# Nanobody edits against a Kaistella carnis thioredoxin-like protein

The target was the thioredoxin-like fold domain-containing protein from Kaistella carnis.

Target sequence: MSCKIILKNAAISALIFGSSWCSACPEELLQISGLYSKWKEQGVEVVFVSLDTDAEVFKNFVERFPFVSISDYKKWESSAVKNYHIFETPTIFFAG

Starting nanobody, numbered sequentially along the chain: EVQLVESGGGLVQAGGSLRLSCVASGITGPSILLAWYRQPPGNERDWVATILFRSPRYADSVKGRFTVSRDNAKNTLYLQMNSLEPEDTATYYCWDADYNIWGQGTLVTVSS

The two are predicted to dock like this:
């Protein structure tokens, strides 16, 4: 299962939905981690929204990432998943 | 030294199509986050489209008419522009967020 990437608007947010069990997520999140400081300096914010349901698994998975990571441990029932109508992948960047 | 060079701009009649290219040189691997912006005459630079890995996103004004894509083997970002309108007249710039660099721009003029 590939991660889904959602950007809310031209004001520079990337919401990345995934999990520790997503086959592509570890590699993609690590690549983003290496670039995050450059992106953040240019006004790109990243928030990882995890579908993990186990708090210890979640904590261990995300502790290596420099961006905000959140989970309410409800998987597909997550309010973030429902509120953003997840499974669209917008990418929106604001130029300075 | 990392550089971006846009090409493919020109004069086209309304309803026509153009394909813009942005070639990156001096990079050590494909950039993750790339975008197209445009600056209409006398106006500020506006976001057009972004691609993050394989995930494209578009400004509402171009959805359904423009397609962003990339060829990582050629380090090239593309913008396919269909059903062009006079309001699309602008200088189009590519932006590589990974290196925080811009190209020089390519002018697109759409005549009515």
């Amino acid at each position: 299962m590939s991660c889904k990437i959602i950007l809310k608007n031209a004001a520079i947010s990337a919401l990345i939905f995934g999990s520790s069990w997503c086959s592509a997520c570890p590699e993609e999140l690590l690549q983003i981690s290496g670039l995050y400081s450059k992106w953040k300096e240019q006004g790109v914010e990243v928030v990882f929204v995890s579908l993990d349901t186990d708090a210890e698994v979640f904590k261990n998975f995300v502790e290596r990432f420099p961006f905000v990571s959140i989970s309410d441990y409800k998987k597909w029932e997550s309010s973030a998943v429902k509120n953003y109508h997840i499974f669209e992948t917008p990418t929106i960047f604001f130029a300075g | 030294e990392v550089q971006l060079v846009e090409s493919g701009g020109g004069l086209v009649q309304a309803g026509g199509s153009l394909r813009l290219s942005c070639v990156a040189s001096g990079i050590t691997g494909p950039s993750i986050l790339l975008a197209w912006y445009r600056q209409p005459p006398g106006n500020e630079r506006d976001w057009v489209a972004t691609i993050l890995f394989r995930s494209p996103r578009y400004a509402d004004s171009v959805k359904g008419r423009f397609t962003v894509s990339r060829d990582n083997a050629k380090n090239t970002l593309y913008l396919q522009m269909n059903s062009l309108e006079p309001e699309d007249t602008a200088t189009y710039y590519c932006w590589d967020a990974d290196y925080n660099i811009w190209g020089q721009g390519t002018l697109v003029t759409v005549s009515s």

All structures here were computed, and every statement about binding is a prediction from a modeled interface rather than a measurement.

## CDR2 and its neighboring loops

Step 1 changed the binder's isoleucine 32 to valine, serine 55 to tyrosine and tyrosine 99 to asparagine. Per the model, binding moved upward from the start. The pose shifted, and where Ser55 had only grazed target Ile5, Tyr55 hydrogen-bonded to target Glu28 and lay against Pro90 and Ile92. The smaller Val32 kept target Leu35 and Trp39 but lost Gln31, while position 99 had no stable contact before or after. Tyrosine's ring and hydroxyl offered a plausible explanation, though no edit was tested alone. This design became the parent, the running best on which further edits were made.

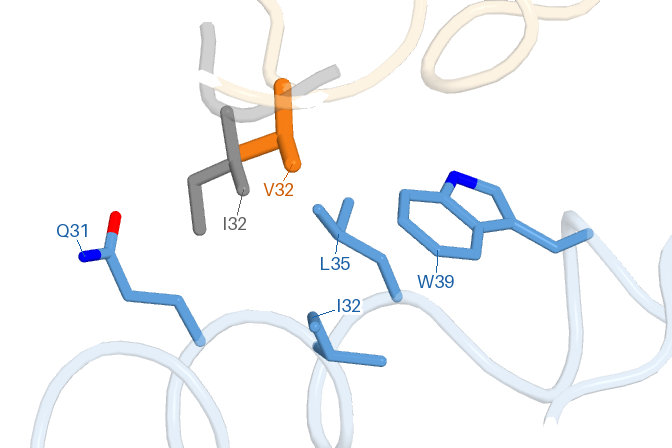
Isoleucine 32 to valine, with the old side chain in gray, the new one in orange, and target Gln31, Ile32, Leu35 and Trp39 in blue. Here and below, any dashes link polar atoms that lie close in one sampled model; the text follows the consensus of the predictions, so the two can differ.

Step 2 changed tyrosine 55 to serine and asparagine 100 to aspartate. As a result, much predicted affinity was lost. The variant could not be placed reliably, so its contacts were unknown. Serine probably could not span target Glu28, Pro90 and Ile92 as tyrosine had, and aspartate put a charge where Asn100 had hydrogen-bonded to target Gln42.

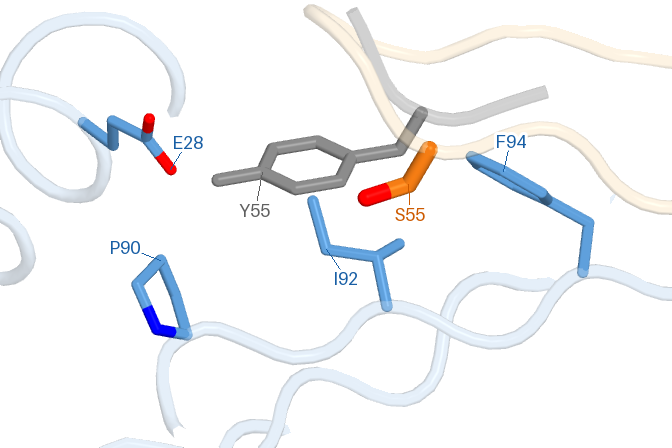
Tyrosine 55 to serine, beside target Glu28, Pro90, Ile92 and Phe94.

Step 3 changed valine 32 to isoleucine, leucine 52 to glycine and phenylalanine 53 to isoleucine. Put simply, the binder was predicted to stick far less tightly. No dependable pose emerged. In the parent, Leu52 rested on target Trp39, Ile92 and Phe94, and Phe53 on target Glu28, Gln31 and Ile32. Removing one side chain and shrinking its neighbor may have hollowed out this largely hydrophobic contact.

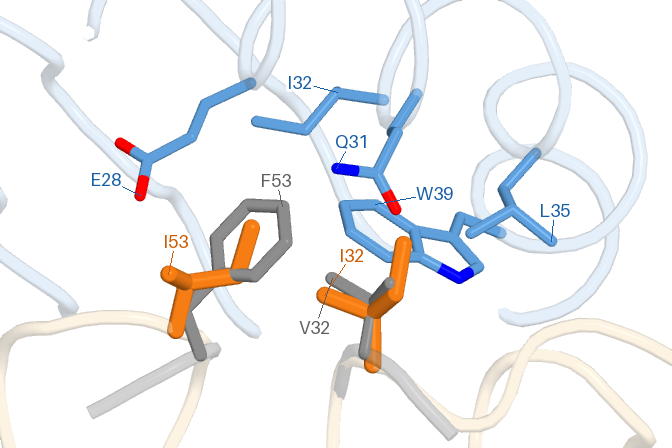
Valine 32 to isoleucine and phenylalanine 53 to isoleucine, overlaid on the parent's pose near target Glu28, Gln31, Ile32, Leu35 and Trp39.

Step 4 changed threonine 50 to serine, leucine 52 to asparagine and asparagine 100 to serine. When these edits were modeled, the complex was strongly destabilized. Its geometry was uncertain, but a polar amide at 52 seemed ill suited to the target's nonpolar Trp39, Ile92 and Phe94. The serines also trimmed side chains that had touched target Phe94 and Gln42.

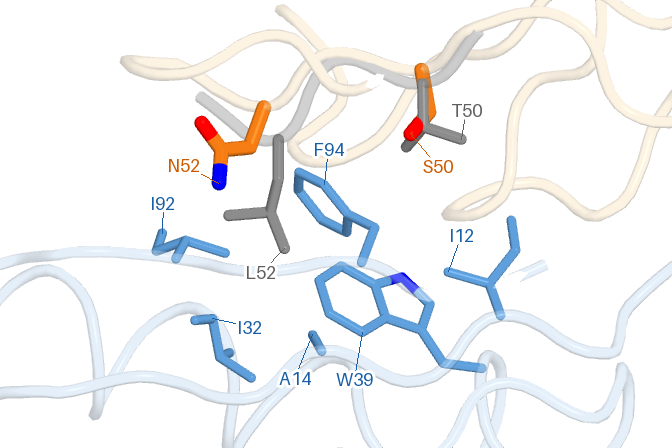
Leucine 52 to asparagine and threonine 50 to serine, overlaid on the parent's pose near target Trp39, Ile92 and Phe94.

Step 5 changed leucine 52 to arginine and tyrosine 55 to aspartate. What this produced was much weaker predicted binding, with no trustworthy pose. In the parent's arrangement, arginine would have brought a charge into the hydrophobic patch around target Trp39. Aspartate would have given up the ring on target Pro90 and Ile92 and might have repelled Glu28.

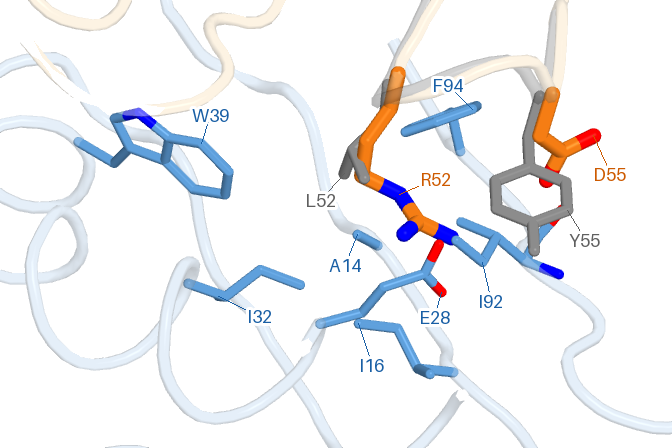
Leucine 52 to arginine and tyrosine 55 to aspartate, overlaid on the parent's pose near target Glu28, Trp39, Ile92 and Phe94.

## The surface around target Val44 and Phe94

Step 6 changed leucine 33 to phenylalanine, threonine 50 to phenylalanine and proline 56 to threonine. Modeled binding moved sharply downward from the parent, and the binder's placement was unresolved. Leu33 and Thr50 had both touched target Phe94, with Leu33 also reaching Trp39 and Val44, so two added rings may have crowded one space. Pro56 had made no stable contact, though it could have shaped the loop.

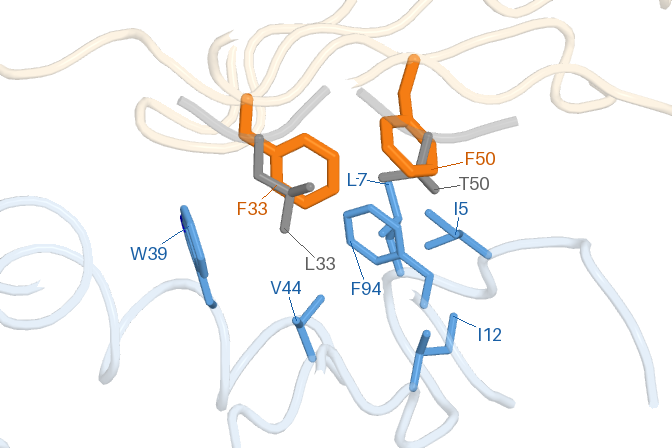
Leucine 33 to phenylalanine and threonine 50 to phenylalanine, near target Ile12, Trp39, Val44 and Phe94.

Step 7 changed threonine 50 to tyrosine, arginine 54 to asparagine and tryptophan 95 to methionine. The result was a large loss of computed affinity. Without a reliable pose, three explanations remained open. Tyrosine added bulk beside target Phe94, asparagine could not keep Arg54's salt bridge to target Glu28, and methionine lacked the broad ring that had covered target Ile12, Gln42 and Val44.

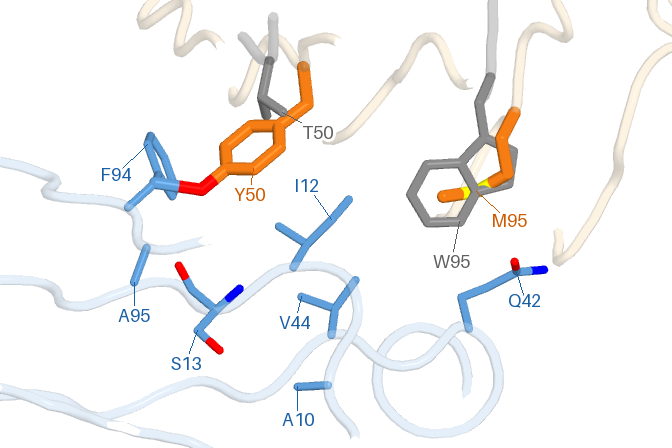
Threonine 50 to tyrosine and tryptophan 95 to methionine, near target Ile12, Gln42, Val44 and Phe94.

## Target Gln42 and the stretch from Pro90 to Phe94

Step 8 changed tyrosine 55 to threonine and asparagine 100 to arginine. This binder was expected to hold the target far less tightly, and the model found no convincing arrangement for it. Threonine retained a hydroxyl but probably lacked the reach to link target Glu28 with Pro90 and Ile92. Arginine replaced a compact partner of target Gln42 with a long, charged one.

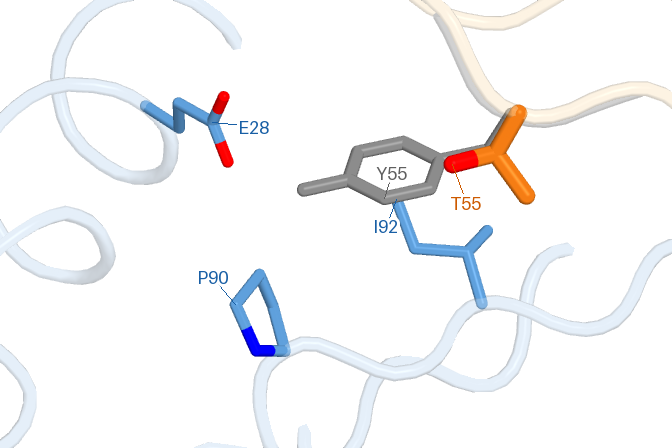
Tyrosine 55 to threonine, overlaid on the parent's pose near target Glu28, Pro90 and Ile92.

Step 9 changed phenylalanine 53 to isoleucine, tyrosine 55 to alanine and proline 56 to leucine. In the model, the complex was greatly destabilized, and the new contacts could not be assigned. CDR2 had given up two rings, one against the target helix at Glu28, Gln31 and Ile32, the other against target Pro90 and Ile92. Reduced packing was a likely cause, perhaps compounded by a looser loop.

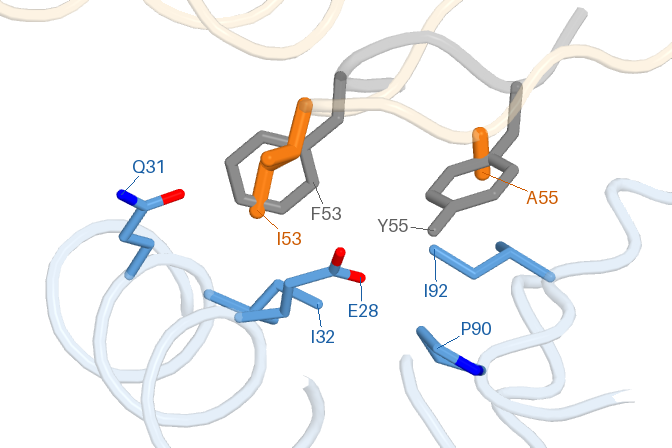
Phenylalanine 53 to isoleucine and tyrosine 55 to alanine, beside target Glu28, Gln31, Ile32, Pro90 and Ile92.

Step 10 changed threonine 50 to alanine and asparagine 100 to alanine. The pair produced tighter predicted binding. Ala50 still touched target Phe94, and Ala100 stayed against target Gln42 without the former hydrogen bond. Binder Trp95 now hydrogen-bonded to that glutamine and Ala97 met target Trp39, while Tyr55 lost its packing against target Pro90. Smaller side chains may have let their neighbors settle closer. Both edits were carried into the new parent.

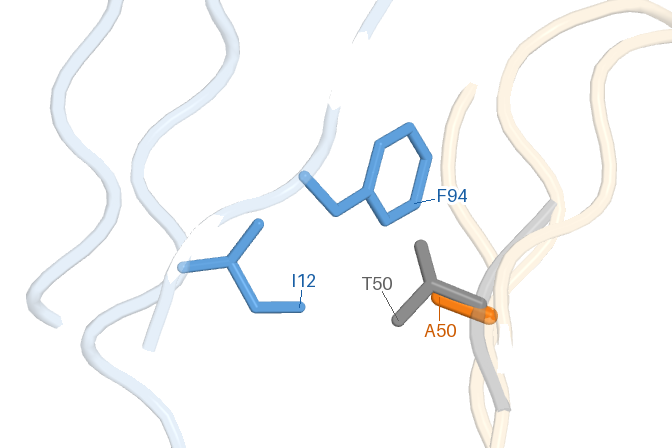
Threonine 50 to alanine, beside target Ile12 and Phe94.

Step 11 changed proline 56 to histidine and arginine 57 to glutamate. Per the model, binding rose relative to the parent. His56 only brushed target Phe94, where proline had made no stable contact. Glu57 kept arginine's packing on Phe94 but lost its hydrogen bond to the backbone of target Ile92. Nearby, Phe53 gained target Ile92, and Tyr55 met target Thr91 and hydrogen-bonded to the Pro90 backbone. The benefit therefore seemed indirect, perhaps arising from a reshaped CDR2. This design became the parent.

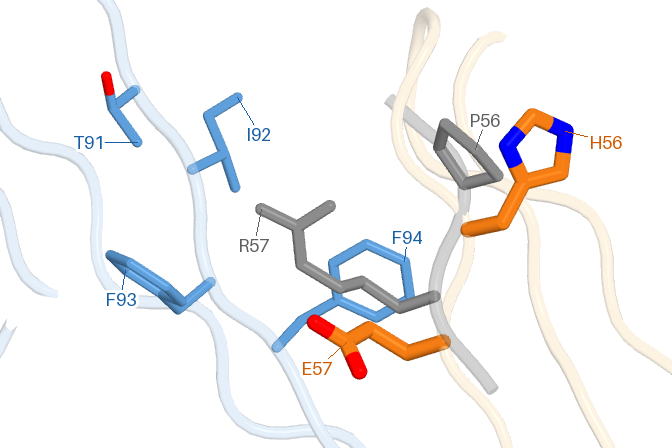
Arginine 57 to glutamate and proline 56 to histidine, along target Thr91, Ile92, Phe93 and Phe94.

Step 12 changed leucine 33 to phenylalanine and tyrosine 55 to phenylalanine. As a result, predicted affinity was lost. Phe55 lay along target Pro90, Thr91, Ile92 and Phe94 but had no hydroxyl for the backbone hydrogen bond. Phe33 added target Ile12 and Phe94 to leucine's contacts with Trp39 and Val44, and binder Pro30 and Trp47 gained contacts too. However, Val32 came away from target Leu35 and Trp39, and Phe53 from target Ile92. The added packing apparently did not repay these losses.

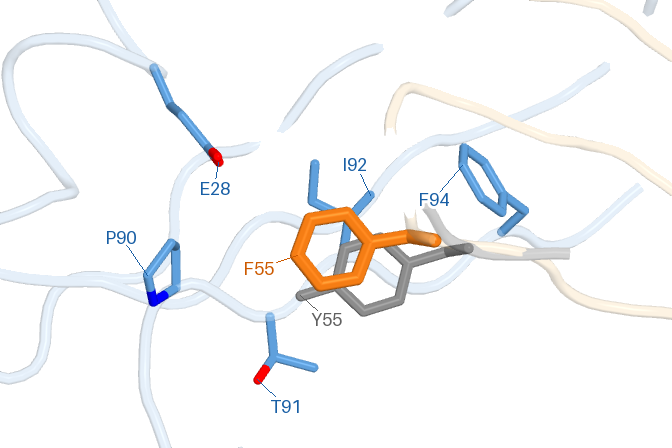
Tyrosine 55 to phenylalanine, beside target Glu28, Pro90, Thr91, Ile92 and Phe94.

## CDR1 and CDR2 across target Trp39 and Phe94

Step 13 changed valine 32 to proline, isoleucine 51 to phenylalanine and aspartate 96 to asparagine. Put simply, the modeled binder stuck far less tightly. Pro32 kept target Leu35 but lost Trp39. Positions 51 and 96 merely skimmed target Phe94 and Gln42, respectively, both before and after, and Ala100 picked up contact with Gln42. These modest differences did not explain so large a drop.

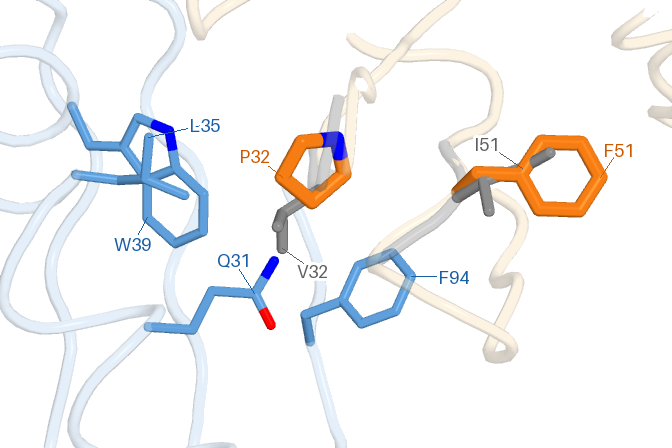
Valine 32 to proline and isoleucine 51 to phenylalanine, near target Gln31, Leu35, Trp39 and Phe94.

Step 14 changed alanine 50 to threonine and tyrosine 55 to asparagine. When this was modeled, the complex was heavily destabilized. Asn55 retained only target Ile92, losing Thr91, Phe94 and the hydrogen bond to Pro90. Thr50 touched target Phe94 as alanine had, but binder Tyr37, Trp47 and Phe53 parted from target Ala10, Ala95 and Ile92, respectively. The missing ring probably mattered, although the larger residue at 50 could have contributed.

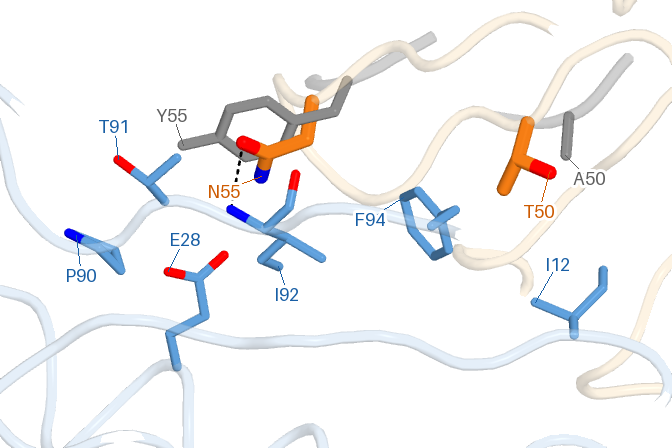
Tyrosine 55 to asparagine and alanine 50 to threonine, near target Pro90, Thr91, Ile92 and Phe94.

Step 15 changed leucine 33 to phenylalanine, leucine 52 to asparagine and isoleucine 101 to phenylalanine. What followed was far weaker computed binding and an uncertain pose. As in step 4, asparagine replaced the leucine facing target Trp39, Ile92 and Phe94, making polarity there a reasonable suspect. Extra bulk at 33, beside target Trp39 and Val44, may also have hurt. Ile101 had scarcely reached target Gln42.

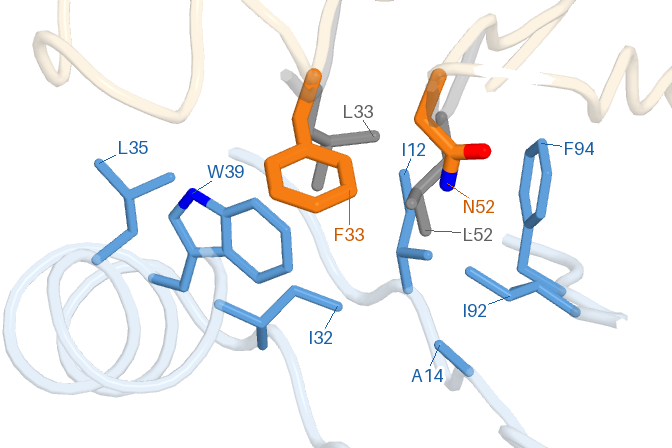
Leucine 33 to phenylalanine and leucine 52 to asparagine, overlaid on the parent's pose near target Leu35, Trp39, Ile92 and Phe94.

## CDR3 beside target Lys38 and Gln42

Step 16 changed tryptophan 95 to isoleucine and asparagine 99 to glutamine. Per the model, binding moved steeply downward. Trp95 had covered target Ala10, Ile12, Gln42 and Val44 and hydrogen-bonded to Gln42, whereas Ile95 held no lasting contact. The backbone hydrogen bonds linking Ala97 to target Gln42 and Asp98 to target Lys38 also disappeared. Position 99 stayed marginal, grazing target Lys4 as well as Lys38. New packing by Ala100 on target Gln42, and by Trp102 on target Ile5 and Leu7, apparently could not replace the lost ring and bonds.

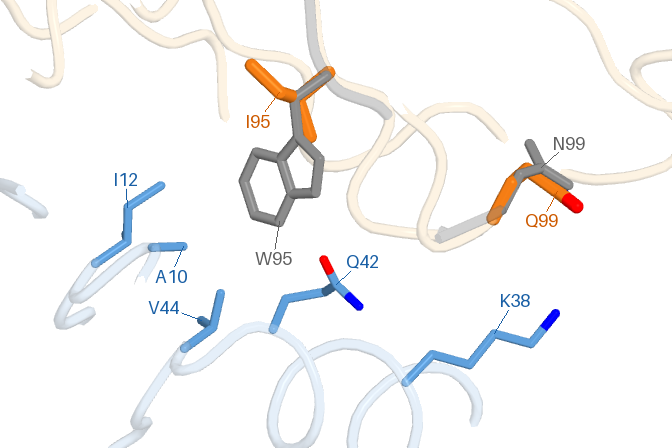
Tryptophan 95 to isoleucine and asparagine 99 to glutamine, near target Ala10, Ile12, Lys38, Gln42 and Val44.

## The whole interface

The best design came from step 11. It carried Val32, Ala50, Tyr55, His56, Glu57, Asn99 and Ala100, had a confidently modeled interface, and was predicted to bind far better than the start.

Final sequence: EVQLVESGGGLVQAGGSLRLSCVASGITGPSVLLAWYRQPPGNERDWVAAILFRYHEYADSVKGRFTVSRDNAKNTLYLQMNSLEPEDTATYYCWDADNAIWGQGTLVTVSS

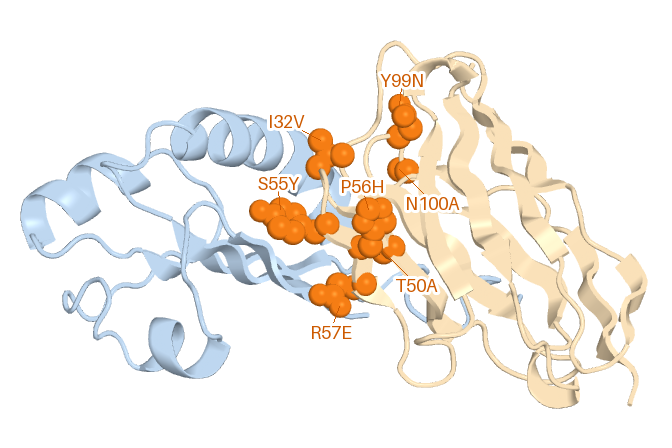
The final complex, with the target in pale blue, the binder in pale orange and side chains that differ from the start as orange spheres.

The predictions favored a hydrophobic center of moderately sized aliphatic side chains: binder Val32, Leu33 and Leu52 around target Trp39, with a small Ala50 against target Phe94. Aromatic residues flanked it, with Phe53 on the target helix, Tyr55 along target Pro90 to Phe94, and Trp95 over target Ile12, Gln42 and Val44. Tyr55 and Trp95 each combined broad packing with a hydrogen bond. The favored design also kept Arg54's salt bridge to target Glu28 and Asp98's hydrogen bonds to target Lys38 and Trp39, while alanine sufficed at 100.

Because edits always came in groups, these preferences were inferences. The predictions disfavored designs with glycine or a polar or charged residue at binder position 52, rings at 33 or 50, proline at 32, no ring at 53 or 95, or any of the tested replacements for tyrosine at 55.